# Substitutions in a minibinder against a DUF222 protein

The target is a DUF222 domain-containing protein from Mycobacteriaceae, possibly just one domain of it.

Target sequence: MATDRATIRTAYAALADALATVNSLDYTALPIEVLLELQSQRETMKCAAEAVDHQILAAAQTQATAKEIGAKDWPEVLHVRLRISREEARRRVRDTDNLGPRSAITGEALGPVWELVAAALAEGAINTEHVAVITNFFT

Starting binder: MESLEKYIEKFKEVIRRSKEDDDDDDELSDADRKELEKILVEIFTDSDLSFDEKAKIIRRLRRLFRRR

Predicted complex (target, then binder):
Amino acid sequence: MATDRATIRTAYAALADALATVNSLDYTALPIEVLLELQSQRETMKCAAEAVDHQILAAAQTQATAKEIGAKDWPEVLHVRLRISREEARRRVRDTDNLGPRSAITGEALGPVWELVAAALAEGAINTEHVAVITNFFT
Amino acid sequence: MESLEKYIEKFKEVIRRSKEDDDDDDELSDADRKELEKILVEIFTDSDLSFDEKAKIIRRLRRLFRRR
């Protein structure tokens, strides 16, 4: 079931506001244990956010080829538009292929190729370094 | 220490069974690949293991997998 644009825009606006708030805080008076817990919490949220990237890129790939957007391949699209290195762009495309949503030729929704890895990353229980180790293990 | 050995033994058992079930093909079945995936995810989510312990386990498992 597709979410409408207004709902998505509202959710992203709320996220941006929360991030701005967290970024404006003064952390210098907190004890070390609290600071380290905040670092862990932030890392968990960073890892969980990778699942959003996979959903967005997978959806974009169903709507267009990279050539239709003026690039030779999807890593080039990401490299140019997001101003990330080509190596990082290739990682994101590979992780989307492995962990993102899929559809059968019949249109039926399929789970990710690596269902357990995708679930763990979406929870923020593992990070992209762990994903690389696991997915490269079998190549 | 005990956690390290349990993961290695679980991994060895999956490798041993995959050879018994399939004749002489080095190819893993989907079920066996998923079981190995589960073990690897469990290692990285195990809160009792330090980063160095996780890396040590992964290095040993990789040698076992390559030698299978």
């Amino acid at each position: 079931m597709a979410t409408d644009r207004a709902t998505i825009r509202t959710a992203y606006a709320a996220l941006a506001d929360a991030l701005a708030t967290v970024n404006s805080l003064d952390y210098t008076a907190l004890p070390i244990e609290v600071l380290l817990e905040l670092q862990s919490q932030r890392e968990t949220m960073k890892c969980a956010a990778e699942a959003v990237d996979h959903q967005i890129l997978a959806a974009a790939q169903t709507q267009a080829t990279a050539k239709e957007i003026g690039a030779k391949d999807w890593p080039e699209v990401l490299h140019v538009r997001l101003r990330i290195s080509r190596e990082e762009a290739r990682r994101r495309v590979r992780d989307t292929d492995n962990l993102g949503p899929r559809s059968a030729i019949t249109g039926e929704a399929l789970g990710p190729v690596w269902e357990l890895v995708a679930a763990a990353l979406a929870e923020g229980a593992i990070n992209t370094e762990h994903v690389a180790v696991i997915t490269n293990f079998f190549t | 220490m005990e956690s390290l050995e349990k993961y290695i033994e679980k991994f060895k058992e999956v490798i041993r069974r995959s050879k018994e079930d399939d004749d002489d093909d080095d190819e893993l079945s989907d079920a066996d690949r998923k079981e190995l995936e589960k073990i690897l995810v469990e290692i990285f989510t195990d809160s009792d293991l330090s980063f160095d312990e996780k890396a040590k386990i992964i290095r040993r498992l990789r040698r076992l997998f390559r030698r299978r």

Every structure and outcome here reflects how a prediction model sees the interface, and none was measured in a lab.

## E37I and F44K

With both substitutions in the binder's helix 2, computed binding goes down. Glu37 hydrogen-bonds to the backbone of target Leu116 and Val117, which Ile37 cannot do, and the salt bridge from binder Lys34 to target Glu115 also disappears. Lys44 loses the contact with target Ile134, plausibly because a charge suits this hydrophobic spot poorly. The starting binder remains the working design.

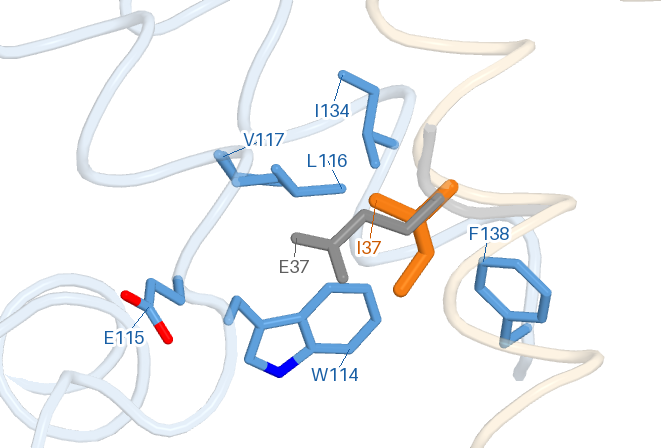
E37I near Trp114, Leu116, Val117 and Phe138, with the old side chain gray, the new one orange and target residues blue. In every panel, a dashed line is a polar contact in that particular model; only those that persist from model to model count as bonds in the text.

## L28M, E37K and L61Y

Computed binding drops sharply. Beforehand, loop residue Leu28 rests on target Phe138, Glu37 on Trp114, Leu116 and Val117, and helix 3's Leu61 on Phe137. The new design cannot be placed reliably, so contacts offer no explanation. All three substitutions are dropped.

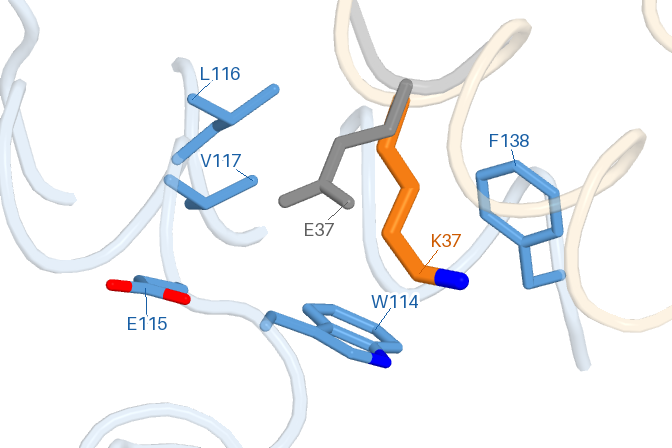
E37K with target Trp114, Glu115, Leu116, Val117 and Phe138.

## K38R, I58R and L61I

This design lowers computed binding and is set aside. Arg38 keeps the contact with target Leu116, and Ile61 the one with Phe137. In helix 3, Arg58 lies against target Val133, which Ile58 only grazes. A charge beside valine may be unfavorable, but the cause is not isolated.

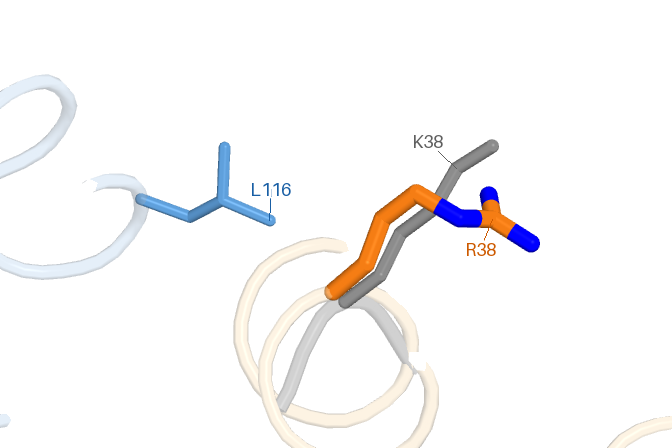
K38R beside target Leu116.

## K34G and F65M

Computed binding holds about level. Gly34 gives up the salt bridge to target Glu115, suggesting that it is dispensable here. In helix 3, Met65 keeps target Phe137 but loses Phe138, which binder Arg33 now reaches. The working design is unchanged.

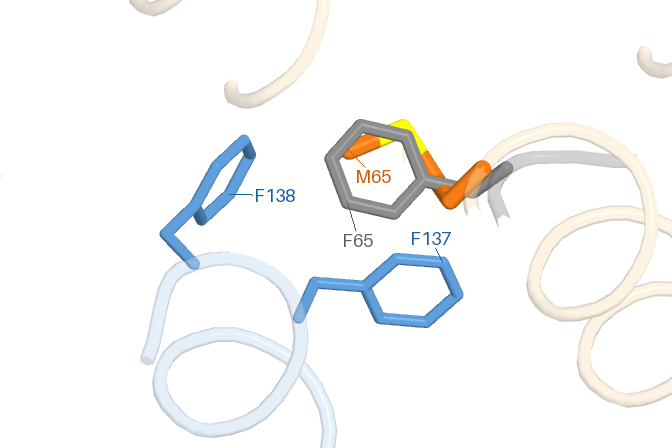
F65M beside target Phe137 and Phe138.

## F11R and K34L

Here computed binding goes down, and neither substitution is kept. Arg11 in helix 1 loses the contact that Phe11 makes with target Phe137, while Leu34 trades the salt bridge for packing on Leu116. Binder Leu61 also leaves Phe137, and Phe65 leaves Phe138. New contacts around target His130 and Val133 apparently do not make up for this.

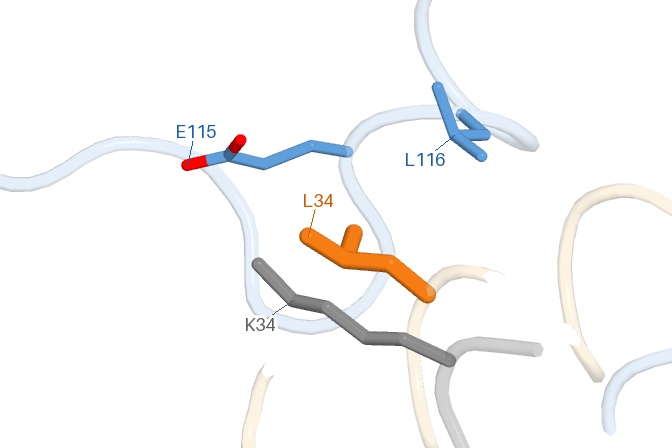
K34L beside target Glu115 and Leu116.

## F44Y and R62K

Computed binding goes up, making this the working design. Tyr44 covers target His130, Val133 and Ile134 as Phe44 does, and Lys62 in helix 3 takes over Arg62's place against Phe137. Tyrosine's hydroxyl might suit the neighboring histidine, but the unchanged contacts do not explain the gain.

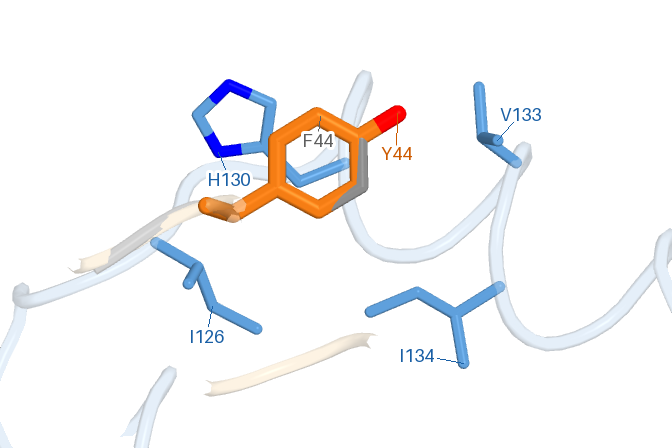
F44Y among target Ile126, His130, Val133 and Ile134.

## E37H, V41I and F65Y

These substitutions raise computed binding, and all are carried forward. His37 gives up Glu37's backbone hydrogen bonds and sits against target Trp114, Val117 and Phe138, aromatic company that may suit its ring. Ile41, one carbon larger than valine, retains Leu116 and Val117 and adds Ala120. Tyr65 keeps both Phe137 and Phe138. Fuller packing along helix 2 is a plausible cause.

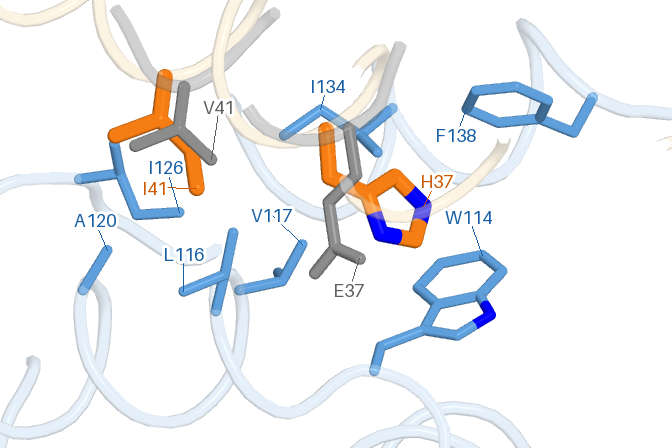
E37H and V41I near target Trp114, Leu116, Val117, Ala120 and Phe138.

## K34V, L36R and L40F

The result is a large fall in computed binding, so the working design stands. Val34 loses the salt bridge to target Glu115. Arg36 still meets Phe138, and Phe40 still meets Ile134, Phe137 and Phe138. Since the earlier design with Gly34 tolerates losing the bridge, the added charge or bulk at this hydrophobic patch is the likelier problem.

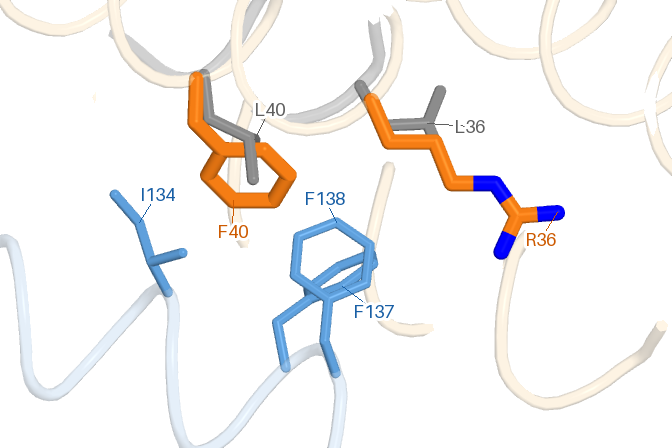
L40F and L36R against target Ile134, Phe137 and Phe138.

## L28D, R33L and L61Y

Computed binding goes down steeply, and the design is discarded. Asp28 loses Leu28's faint contact with target Phe138. Leu33 in helix 2 reaches that ring, whereas Arg33 only brushes Val113 and Trp114. Tyr61 stays on Phe137 and may be too bulky there, though the contacts leave the loss unexplained.

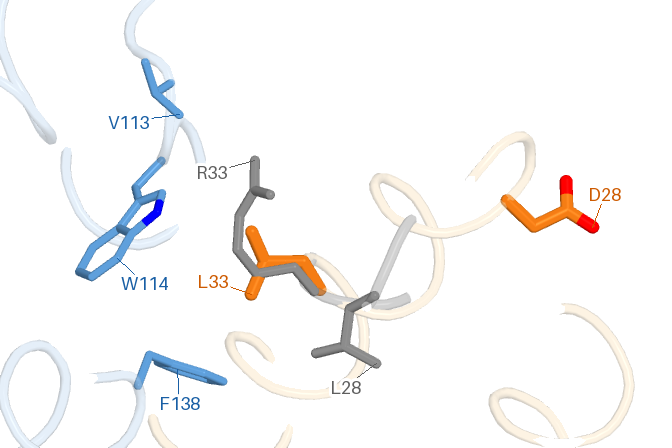
R33L and L28D near target Val113, Trp114 and Phe138.

## L61P and Y65M

The pair brings computed binding down and is not kept. Pro61 still touches target Phe137, and Met65 both Phe137 and Phe138. Proline lacks the backbone hydrogen needed within a helix, so it may disturb helix 3 even with these contacts intact.

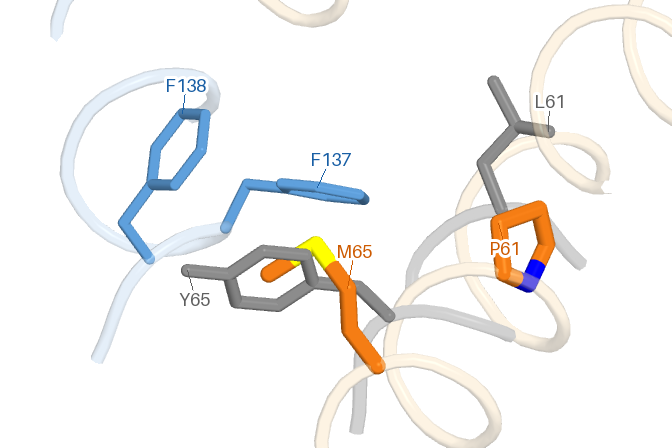
Y65M and L61P against target Phe137 and Phe138.

## L61V and K62I

Computed binding declines, leaving the working design in place. The shorter Val61 hardly reaches target Phe137, while Ile62 preserves Lys62's contact with it. Thinner packing may be responsible, and both new side chains branch near the backbone, which helices tend to disfavor.

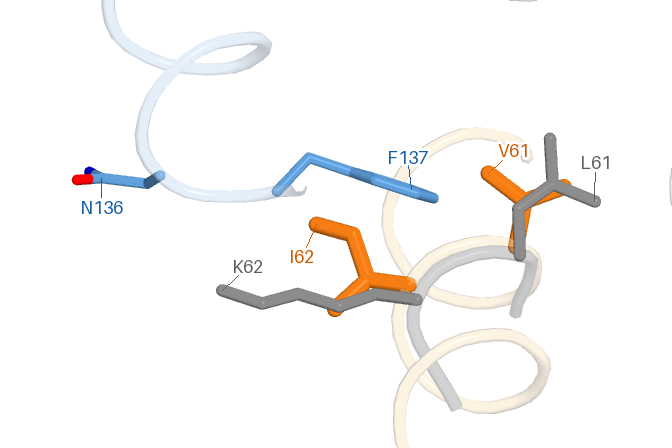
K62I and L61V near target Asn136 and Phe137.

## R33M and Y44L

Up goes computed binding, and this becomes the working design. Met33 settles on target Phe138. The smaller Leu44 keeps His130 and Ile134 but releases Val133. Meanwhile binder Ile58 engages Val133 and Phe137, and Lys62 hydrogen-bonds to the backbone of target Asn136. Helix 3 may be seating more closely, although neither substitution can be credited alone.

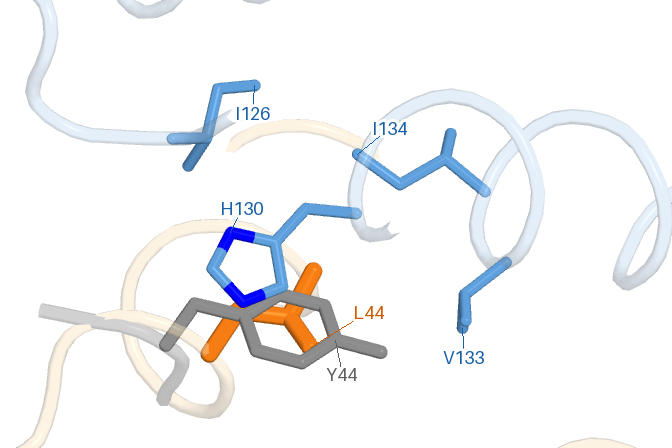
Y44L among target Ile126, His130, Val133 and Ile134.

## F11Y and L61P

Computed binding falls a long way, and both are dropped. Tyr11 and Pro61 still touch target Phe137, but binder Lys62 and Tyr65 lose it, and the bond to Asn136 breaks. Binder Phe51 gains target Glu129, His130 and Val133. This pattern suggests a shifted helix 3, consistent with disruption by proline.

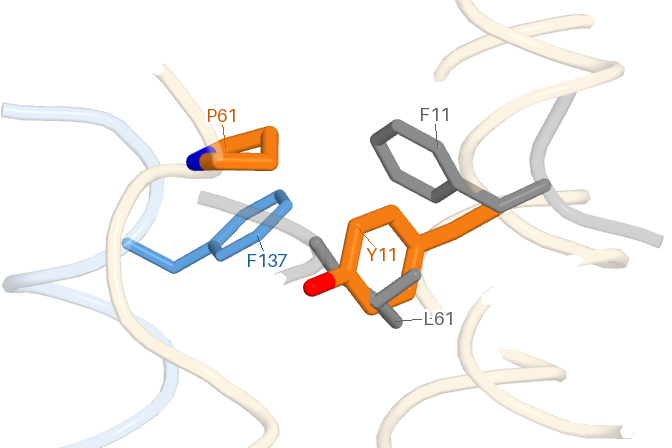
L61P and F11Y beside target Phe137.

## R60Q and R66K

Computed binding stays about the same. In helix 3, position 60 has no lasting target contact with either residue. Lys66 hydrogen-bonds to the backbone of target Thr139, which Arg66 only skims. A bond at this edge may be worth little, and the working design is retained.

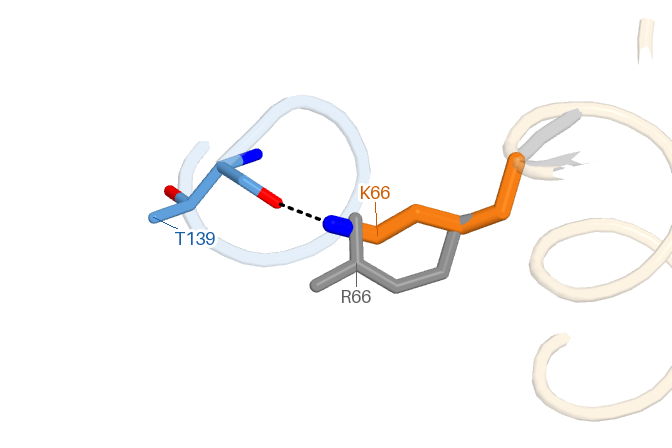
R66K beside target Thr139.

## S50T and F51W

These leave computed binding essentially unchanged and are not adopted. Loop position 50 stays off the target. In helix 3, the larger Trp51 reaches target His130 and Val133, where Phe51 has no stable contact, but the extra packing brings no evident benefit.

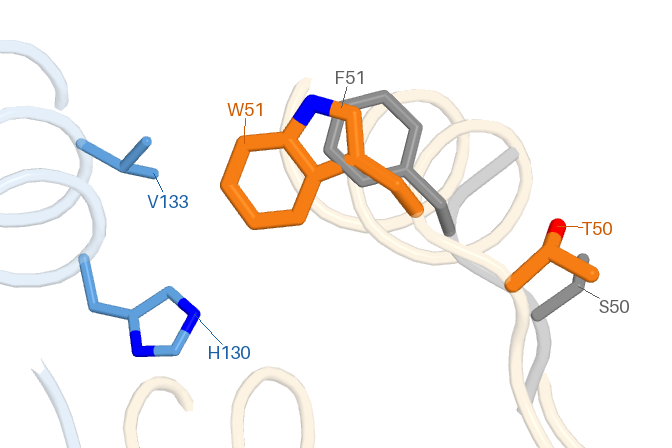
F51W and S50T with target His130 and Val133.

## S18I, L36V and A55M

Computed binding goes up, and all three are kept. Position 18 in helix 1 remains away from the target. Val36 touches target Phe137 as well as Phe138, though binder Leu40 loses Phe138. In helix 3, Met55 reaches target Val133, which the short alanine does not. Broader hydrophobic coverage may explain the gain.

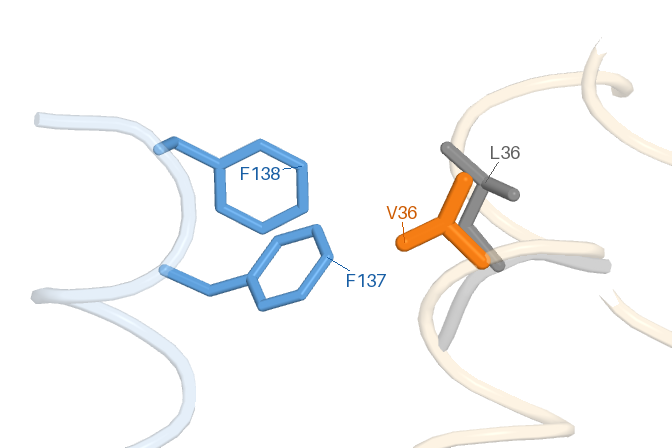
L36V against target Phe137 and Phe138.

## The resulting binder

This last design is the best overall, with computed binding far above the start and a confidently predicted interface.

Final binder: MESLEKYIEKFKEVIRRIKEDDDDDDELSDADMKEVHKILIEILTDSDLSFDEKMKIIRRLKRLYRRR

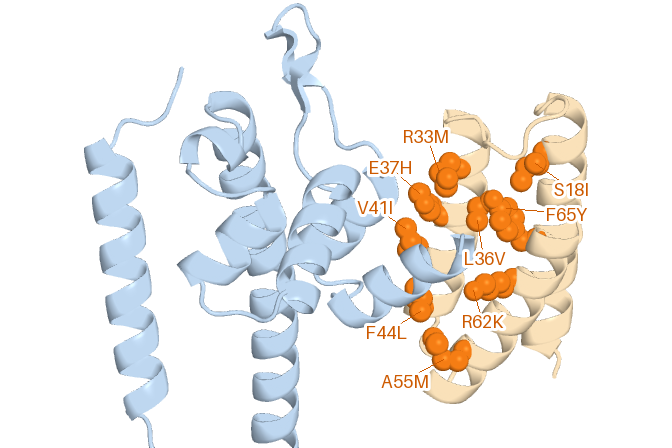
The final complex, with the target pale blue, the binder pale orange and side chains that differ from the start as orange spheres.

## What this target wants

The predictions favor hydrophobic cover for target Phe137 and Phe138. Binder Phe11, Leu40, Ile58, Leu61 and Lys62 surround the first, Met33 and His37 meet the second, and Val36 and Tyr65 touch both. Leucine looks safest at 61: every design replacing it loses computed binding, though always alongside other substitutions.

Elsewhere they favor histidine at 37 against target Trp114, isoleucine at 41 against Leu116, Val117 and Ala120, an uncharged hydrophobic residue at 44 against His130 and Ile134, and methionine at 55 against Val133. Polar links from binder Lys34, Lys62 and Arg66 to target Glu115, Asn136 and Thr139 appear secondary.

The predictions disfavor designs with proline in helix 3, new charges at 11, 36, 44 or 58, or aromatic bulk at 40 or 61. These are inferences from combined substitutions, since none is tested alone.